# Tuning an antibody Fv against a DUF4258 protein

The target is a DUF4258 domain-containing protein from Methanocella conradii, or possibly one domain of it.

Target sequence: MSKKPRISVGHIKKLIKDGRVEFNEHGLYRSIQRNITIDQAIYTIMNGELIEKNENITPYPTAKFRCEIDGKMLIVHITQSRFYIVIRTVYWES

The site runs from Ile16 to Met46, across helices, loops and a short strand. It mixes hydrophobic side chains such as Leu28, Ile38 and Ile42 with the acids Glu22, Glu25 and Asp39.

Starting Fv: VH: EVKLVESGGGLVKPGGSLKLSCAASGFTLSSYYMSWVRQTADKRLEWVASITPLGYIFYSGSVKGRFTISRDIARNILYLQMSSLRSEDTAMYYCARALNDLYGMDHWGQGTLVTVSS VL: DVVVTQTPLSLPVSLGDQASISCRSSEVPPSKDRLKLIEWYLQKPGQSPKLLIYKLSDRYPGVPDRFSGSGSGTDFTLKISRVEAEDLGVYYCFDNFFSRSKFGGGTKLEIK

Backbone model:
Amino acid sequence: MSKKPRISVGHIKKLIKDGRVEFNEHGLYRSIQRNITIDQAIYTIMNGELIEKNENITPYPTAKFRCEIDGKMLIVHITQSRFYIVIRTVYWES
Amino acid sequence: EVKLVESGGGLVKPGGSLKLSCAASGFTLSSYYMSWVRQTADKRLEWVASITPLGYIFYSGSVKGRFTISRDIARNILYLQMSSLRSEDTAMYYCARALNDLYGMDHWGQGTLVTVSS
Amino acid sequence: DVVVTQTPLSLPVSLGDQASISCRSSEVPPSKDRLKLIEWYLQKPGQSPKLLIYKLSDRYPGVPDRFSGSGSGTDFTLKISRVEAEDLGVYYCFDNFFSRSKFGGGTKLEIK
């Protein structure tokens, strides 16, 4: 059993389909502040491009996804924990 | 005026199937997070399934693989297709609309009764 | 799995009393970073549930300010500062957690 899981887009998508997605406090605050819906965030993870991953951070790896939403590029930063996807922040790429 | 009207409930034998409908008026159904919630005779509430405006779907573990939430956008109707029904699925089924993206079910229908009995 | 427990099951009060209803929500495995946006609903006899509180502490428009929601971690509370007759019924908390969303078992607020 690995103690340092790697980013797996397939696993991330499976977790989302199983409803294993949550916001931390910062991510929720940013979504409200920036008028970004949970639907847009999920869409970006499911249909967007993986543009960054960090597999050397503890305790869990992180990733960024990017997708065009209504003419603007949305960035979603997540943690892939063992059992959940945690949305850490969301923002529009300027 | 926002209004939700459920229908299609009835008596069905275990292992059977039933399709519930929720007619929505006063708003565009596909612009909102829509949910099914059920209430058993002991008054316990259980969230069943939700569909987002973009069409992502979440199911409770108790119904996943047996129930299918869907919608007819043109007719403004939310559906719940139930199959492999069990006695524990006996409940009043409510259709609900979320206030925001996911949070706060602010409009509920009157419910439709499903009884699963041999 | 998410487990949501409400206490008490029945809460007898006199009109004008303060009432406090507890909701405990926990999951296995624990998620320490999860923000629990507890919702509160009131169901009166013969009616569908009505939204009172969402996102932990936000009152739905039209809900009197005598209702307040609070809490953190696993422990959450709905307070009613001065109970009125229209407040009677069964209260449910709801932990909104996508496919793991769960209602509490309910608390019946009733006259002594």
């Amino acid at each position: 059993m690995s103690k340092k899981p790697r980013i797996s887009v397939g696993h991330i998508k499976k977790l989302i389909k199983d409803g294993r997605v949550e916001f931390n406090e910062h991510g929720l605050y940013r979504s409200i502040q920036r008028n970004i819906t949970i639907d847009q965030a999920i869409y970006t993870i499911m249909n967007g491009e993986l543009i960054e991953k960090n597999e050397n951070i503890t305790p869990y790896p992180t990733a960024k996804f990017r997708c065009e939403i209504d003419g603007k590029m949305l960035i979603v930063h997540i943690t892939q924990s063992r059992f959940y996807i945690v949305i850490r922040t969301v923002y529009w790429e300027s | 005026e926002v209004k939700l009207v459920e229908s299609g409930g009835g008596l069905v034998k275990p292992g059977g199937s039933l399709k519930l409908s929720c007619a929505a008026s006063g708003f565009t159904l596909s612009s909102y997070y829509m949910s099914w919630v059920r209430q058993t005779a002991d008054k316990r509430l259980e969230w069943v399934a939700s569909i987002t405006p973009l069409g992502y779907i979440f199911y409770s573990g108790s119904v996943k693989g047996r129930f299918t939430i869907s919608r007819d956008i043109a007719r403004n109707i939310l559906y719940l297709q139930m199959s492999s029904l069990r006695s524990e699925d006996t409940a009043m089924y409510y259709c609900a609309r979320a206030l925001n993206d996911l949070y706060g079910m602010d409009h509920w229908g009157q419910g439709t009764l499903v009884t699963v009995s041999s | 799995d998410v487990v949501v427990t409400q206490t008490p099951l029945s809460l007898p009060v006199s009109l004008g009393d303060q009432a406090s209803i507890s909701c405990r929500s926990s999951e296995v495995p624990p998620s320490k970073d999860r923000l629990k946006l507890i919702e509160w609903y009131l169901q009166k006899p013969g009616q569908s549930p009505k939204l009172l509180i969402y996102k932990l502490s936000d009152r739905y428009p039209g809900v009197p300010d005598r209702f307040s929601g609070s809490g953190s971690g696993t422990d959450f509370t709905l307070k009613i500062s001065r109970v009125e007759a229209e407040d009677l019924g069964v209260y449910y908390c709801f932990d909104n957690f996508f496919s793991r969303s769960k209602f509490g078992g309910g608390t019946k607020l009733e006259i002594k």

All structures and binding effects here come from computer prediction, not laboratory testing. Binder residues are labelled VH or VL and numbered sequentially along each chain. Each variant is built on and compared with the baseline, the best design so far.

## VH P53K and VL R100Q

VH Pro53 grazes target Asp39, and VL Arg100 hydrogen-bonds to and packs on target Tyr84. Against the baseline, the variant is predicted to lose heavily on affinity. No reliable pose emerges, so either a loosened CDR-H2 or the loss of arginine could be responsible.

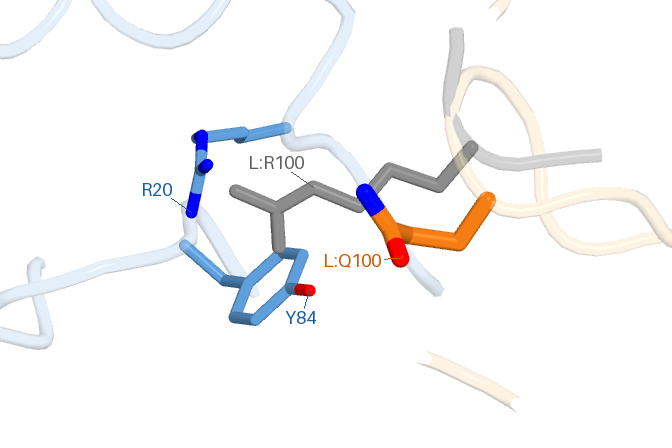
VL R100Q near target Arg20 and Tyr84, with the old side chain gray, the new one orange and target residues blue. In every panel, a dashed line is a polar contact in that particular model; some don't hold up in repeat predictions, and the text doesn't count them.

## VH L54F and VL F98D

VH Leu54 packs on target Asp39 and Tyr43 and bonds to Asp39 through its backbone. VL Phe98 lies against target Val21 and Ile38. Predicted binding trails the baseline badly, and the pose is uncertain. A carboxylate probably suits that hydrophobic patch poorly, though the bulkier VH residue may also interfere.

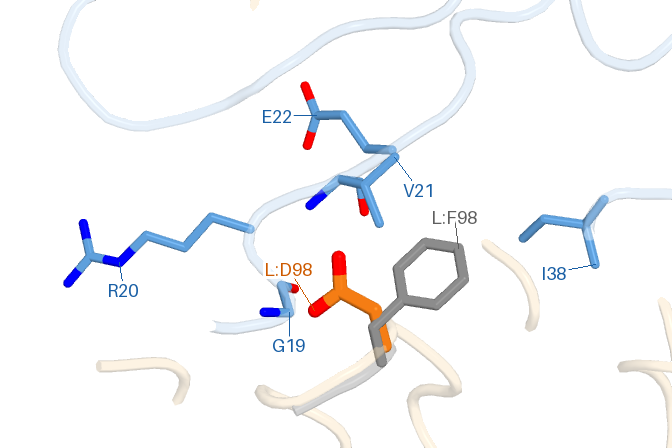
VL F98D, laid onto the baseline pose, near target Val21, Glu22 and Ile38.

## VH D101N and VL S99V

VH Asp101 packs on target Thr37 and Ile38 and hydrogen-bonds to the Ile38 backbone. VL Ser99 rests on target Gly19. The computed comparison comes out better, making this the baseline.

VH Asn101 keeps the same contacts, while VL Val99 only brushes Gly19. The amide may help by preserving the bond without a negative charge near target Asp39, but its effect is not isolated.

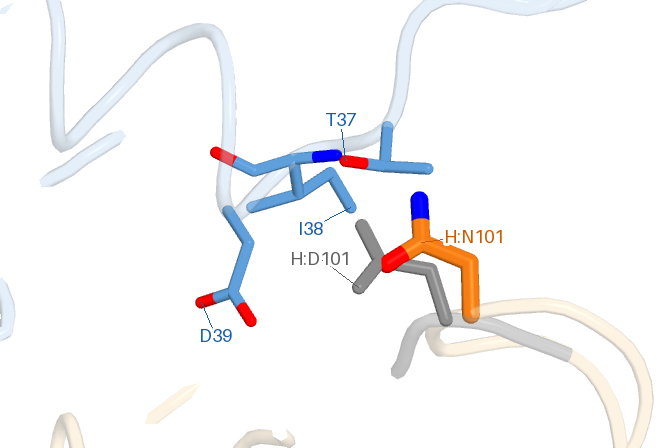
VH D101N beside target Thr37, Ile38 and Asp39.

## VH I57V and VL K36L

Neither VH Ile57 nor VL Lys36 touches the target steadily. The pair is predicted to be favorable for binding and is carried forward.

VL Leu36 now packs on target Tyr29, and VH Val57 grazes target Gly19. Elsewhere, VL Arg34 gains a salt bridge to target Glu25, while VH Leu102 leaves target Ile38. Closer engagement by CDR-L1 plausibly outweighs that loss.

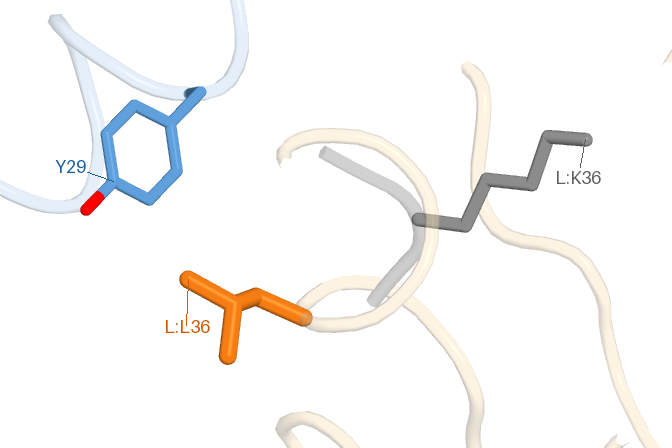
VL K36L at target Tyr29, with the old binder laid onto the new pose.

## VH Y56Q and VL S31L/D33S/N96E

VH Tyr56 covers target Ile16 and Ile42. VL Asp33 hydrogen-bonds to target His26 and packs on Tyr29, while VL Ser31 and Asn96 skim target Glu25 and Leu28, respectively. With these edits present, the binder's hold is expected to loosen sharply. The model finds no convincing pose, perhaps because an aromatic contact and a polar anchor are removed together.

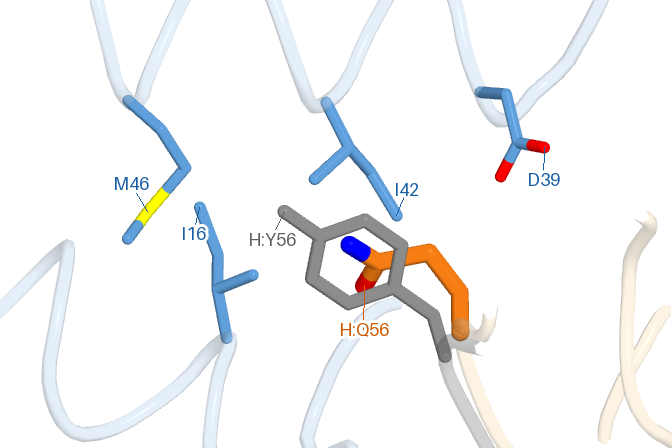
VH Y56Q, laid onto the baseline pose, near target Ile16, Ile42 and Met46.

## VH T52H/N101W and VL F97R/F98D

VH Thr52 hydrogen-bonds to target Asp39, and VH Asn101 to the target Ile38 backbone. VL Phe97 packs on target Asn24 and Glu25, and VL Phe98 spans target Val21 to Phe23 plus Ile38. The predicted binding outcome is a large loss, without a dependable pose. Enlarging two small polar residues while charging two aromatic positions probably disrupts the center of the interface.

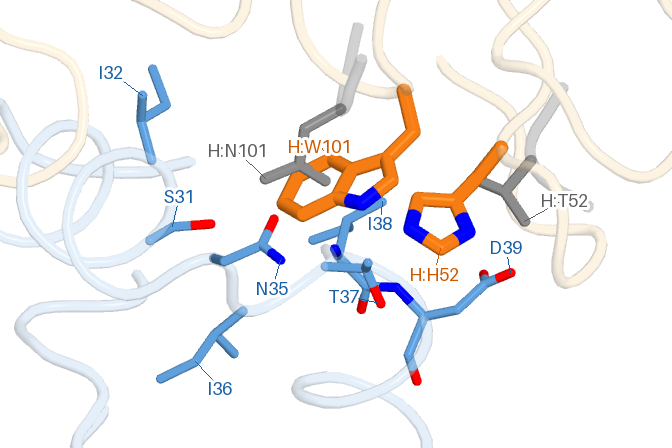
VH T52H/N101W, laid onto the baseline pose, around target Thr37, Ile38 and Asp39.

## VH Y56I and VL F98M

VH Tyr56 sits on target Ile16 and Ile42, and VL Phe98 on target Val21, Glu22, Phe23 and Ile38. Against the baseline, the variant loses greatly on predicted affinity and cannot be placed reliably. Both replacements are hydrophobic, suggesting that at least one position also needs a ring's size or flatness.

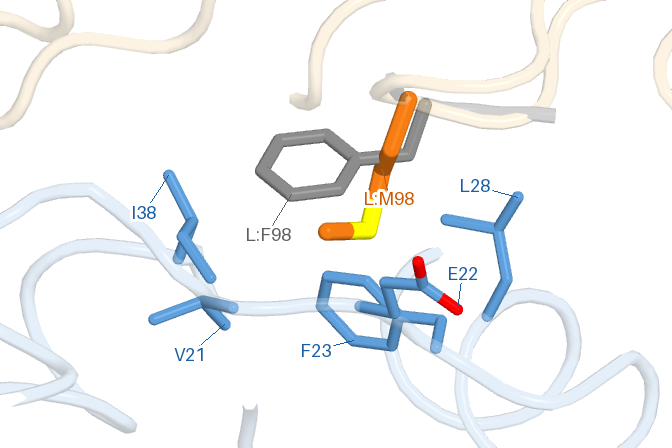
VL F98M, laid onto the baseline pose, near target Val21, Phe23 and Ile38.

## VH L99I/Y103L and VL P29S/D33E

VH Leu99 has no stable contact, and VH Tyr103 packs on target Ile32. VL Pro29 grazes target Glu25, while VL Asp33 engages target His26 and Tyr29. Modelled binding surpasses that of the baseline, and all four edits stay.

VH Leu103 and VL Glu33 keep their predecessors' contacts, and neither VH Ile99 nor VL Ser29 touches steadily. The contacts do not explain the gain.

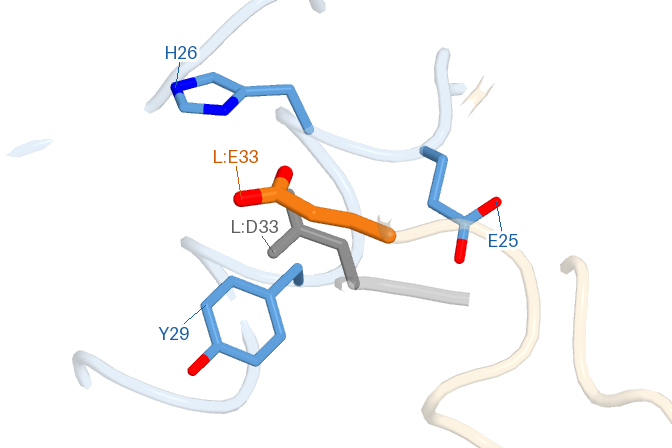
VL D33E beside target Glu25, His26 and Tyr29.

## VH L54I and VL F98L

VH Leu54 packs on and backbone-bonds to target Asp39, and VL Phe98 fills the patch between target Val21, Glu22, Phe23 and Ile38. The computed result is far worse than the baseline.

VH Ile54 preserves its contacts, but VL Leu98 reaches only Phe23. VH Phe58 also loses Val21, and VH Lys64 its bond to the target Asp18 backbone. The missing ring is the likelier cause.

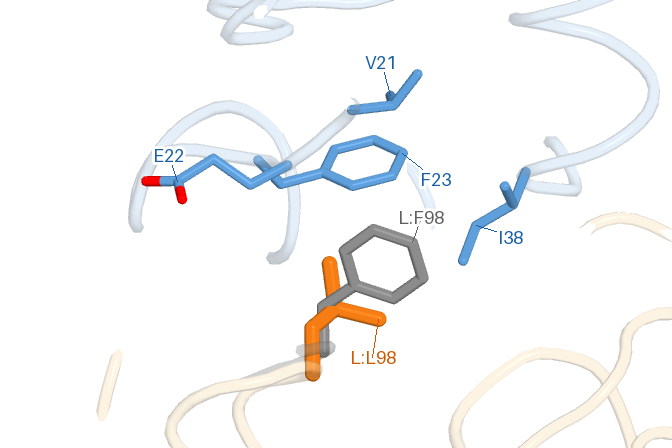
VL F98L among target Val21, Glu22, Phe23 and Ile38.

## VH F58W and VL R34H

VH Phe58 packs on target Gly19, Val21 and Ile38, and VL Arg34 on target Glu25. For predicted binding, the combination is strongly unfavorable.

VL His34 keeps Glu25 and hydrogen-bonds to it. VH Trp58, however, trades its patch for target Ile42, and VH Tyr56 loses target Ile16. The larger ring may not fit where phenylalanine does.

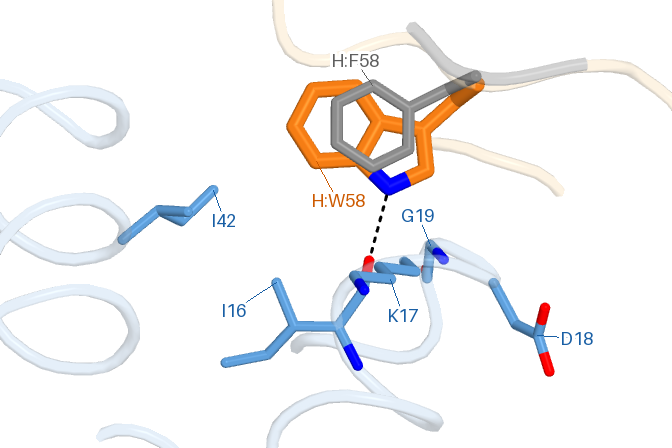
VH F58W near target Ile16, Gly19 and Ile42, with the old binder laid onto the new pose.

## VH V57I/N101K and VL R34K/R100Y

VH Asn101 bonds to the backbone of target Ile36 and Ile38, and VL Arg34 packs on target Glu25. VH Val57 brushes target Gly19, and VL Arg100 skims target Glu22 and Phe23. Given these edits, the modelled grip weakens greatly and no clear pose forms. Lysine may be unable to reproduce the short amide's backbone bonds, although the other edits cloud the cause.

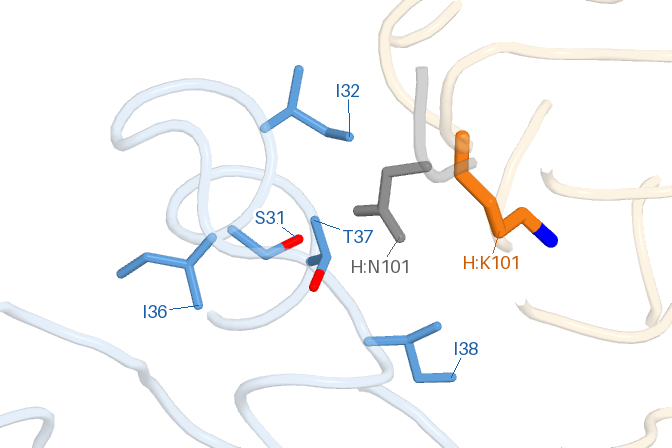
VH N101K, laid onto the baseline pose, near target Ile36, Thr37 and Ile38.

## VH Y56V/F58S

Together, VH Tyr56 and Phe58 cover target Ile16, Gly19, Val21, Ile38 and Ile42. The expected outcome for binding is a steep loss, with the pose unresolved. Two small side chains probably cannot cover this broad nonpolar surface.

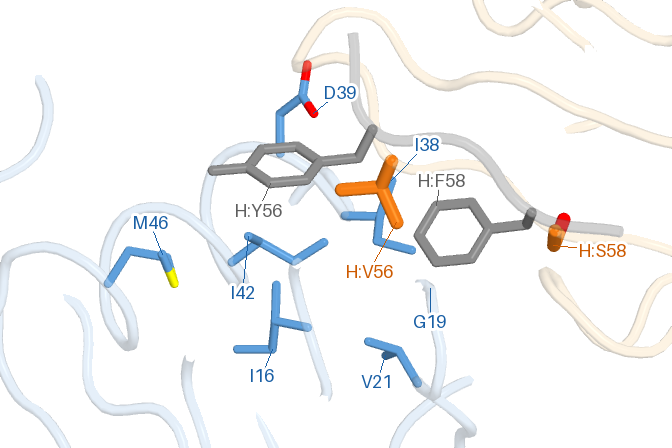
VH Y56V/F58S, laid onto the baseline pose, facing target Ile16, Val21, Ile38 and Ile42.

## VH Y56S and VL S31K/L37M/N96R

VH Tyr56 packs on target Ile16 and Ile42, and VL Ser31 hydrogen-bonds to target Glu25. VL Leu37 lies on target Leu28 and Ile32, with VL Asn96 grazing Leu28. Against the baseline, the variant is predicted to lose substantially on affinity.

VL Met37 and Arg96 retain the old contacts. VH Ser56 hardly reaches the target, and VL Lys31 merely brushes Glu25 despite their opposite charges. The lost packing and hydrogen bond likely both matter.

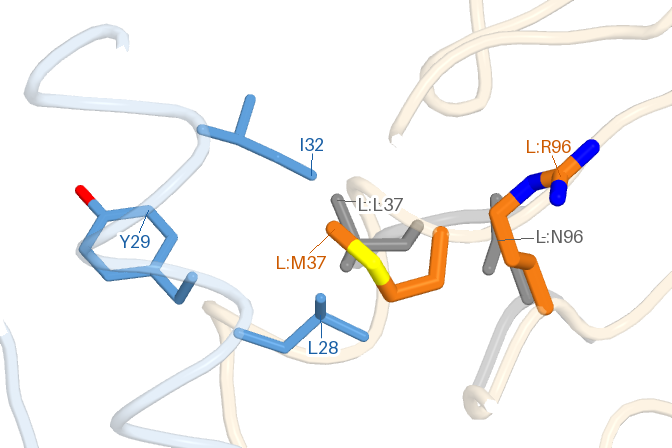
VL L37M/N96R beside target Leu28, Tyr29 and Ile32.

## VL L35G/L36Q

VL Leu35 now lacks a steady contact, while VL Leu36 packs on target Tyr29. Predicted binding exceeds that of the baseline, so both edits are kept.

VL Gln36 still packs on Tyr29, so this contact does not require leucine, and VL Gly35 remains unengaged. VL Lys55 loses target Ile32, and VL Glu27 approaches the like-charged target Glu25. These changes do not account for the gain, though glycine might relax the loop.

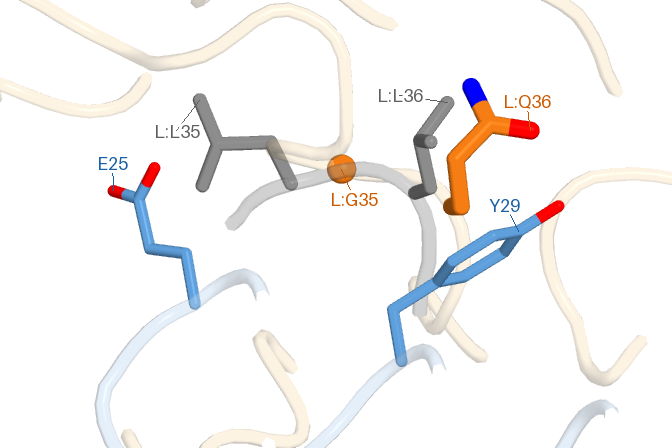
VL L35G/L36Q near target Glu25 and Tyr29.

## VH T52S/N101T and VL E27M/F98R

VH Thr52 and Asn101 hydrogen-bond to target Asp39 and the Ile38 backbone, respectively. VL Glu27 sits near target Glu25, and VL Phe98 covers target Val21 to Phe23 and Ile38. The prediction comes out much worse for binding.

VH Ser52 keeps its bond but stops packing on Ile38, and VH Thr101 loses the backbone bond. VL Arg98 retains only Phe23 and Ile38. VL Met27 removes a like-charge pairing, but VL Ser31 loses its bonds to Glu25. The accumulated losses probably overwhelm any electrostatic relief.

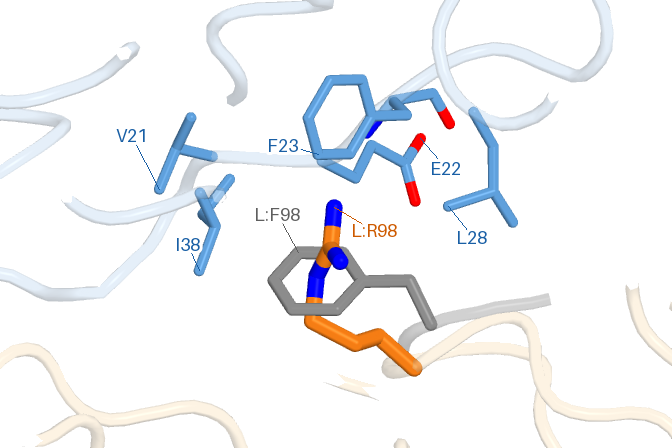
VL F98R among target Val21, Glu22, Phe23 and Ile38.

## VH F58Q and VL V99I

VH Phe58 rests on target Gly19 and Val21, and VL Val99 skims target Val21 and Glu22. The computed effect on binding is markedly unfavorable. VL Ile99 gains packing on target Glu22 and Tyr84, but VH Gln58 has no steady contact. The added packing apparently cannot replace the ring.

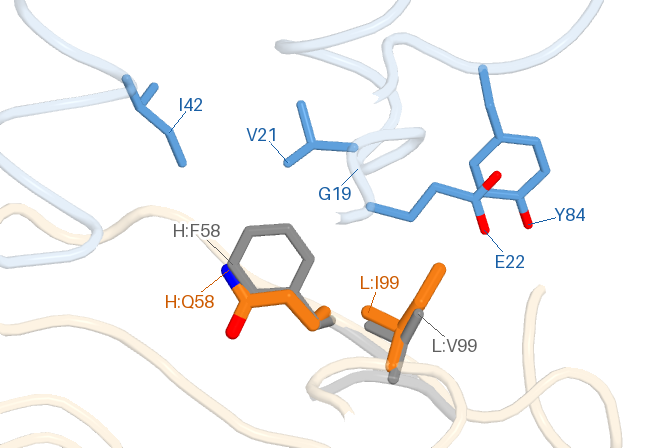
VH F58Q and VL V99I near target Gly19, Val21, Glu22 and Tyr84.

## VH Y56V and VL E33Q

VH Tyr56 packs on target Ile16 and Ile42, while VL Glu33 bonds to target His26 and packs on Tyr29. With both edits in place, the hold is predicted to slacken considerably.

VH Val56 only grazes target Asp39, and VL Gln33 only target Glu25. VH Phe58 also leaves target Gly19. Both ends of the interface appear to weaken, so neither edit can be blamed alone.

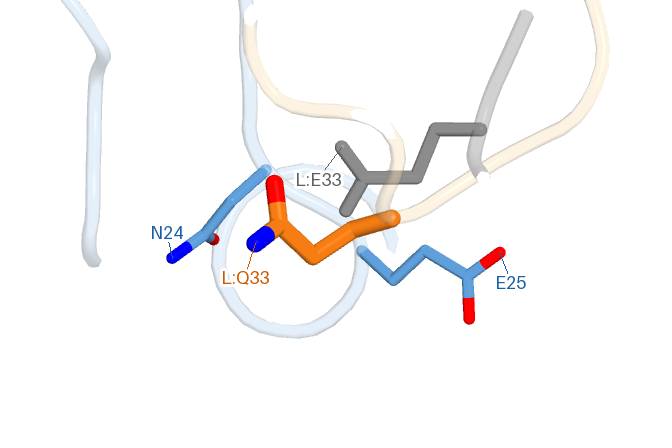
VL E33Q near target Asn24 and Glu25, with the old binder laid onto the new pose.

## The resulting Fv

The best design is the baseline set by VL L35G/L36Q. Relative to the start, it carries VH I57V/L99I/D101N/Y103L and VL P29S/D33E/L35G/K36Q/S99V. It is predicted to bind far better than the starting Fv, through a confidently modelled interface.

Final Fv: VH: EVKLVESGGGLVKPGGSLKLSCAASGFTLSSYYMSWVRQTADKRLEWVASITPLGYVFYSGSVKGRFTISRDIARNILYLQMSSLRSEDTAMYYCARAINNLLGMDHWGQGTLVTVSS VL: DVVVTQTPLSLPVSLGDQASISCRSSEVSPSKERGQLIEWYLQKPGQSPKLLIYKLSDRYPGVPDRFSGSGSGTDFTLKISRVEAEDLGVYYCFDNFFVRSKFGGGTKLEIK

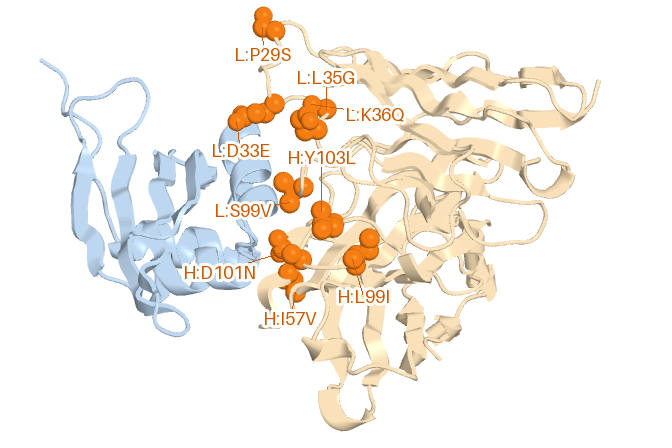
The final complex, with the target pale blue, the binder pale orange and side chains that differ from the start as orange spheres.

## What this target wants

The predictions favor three aromatic residues: VH Tyr56 on target Ile16 and Ile42, VH Phe58 on target Gly19 and Val21, and VL Phe98 across target Val21 to Phe23 and Ile38. Every variant replacing one fares far worse in the model, though always with accompanying edits.

Beside them, the predictions favor compact polar side chains: VH Thr52 bonding to target Asp39, and VH Asn101 to the target Ile38 backbone. Leucines at VH 103 and VL 37 cover target Ile32.

Along the target helix, the favored arrangement has VL Ser31 and Arg34 at Glu25, an acid at VL 33 for His26, and an uncharged residue at VL 36 against Tyr29. VL Arg100 adds a salt bridge to target Glu22.

The predicted gains come from conservative swaps and from edits at positions with little contact. The predictions argue against shrinking or charging the three rings, enlarging VH Phe58, or replacing the small hydrogen-bonding residues with bulky ones.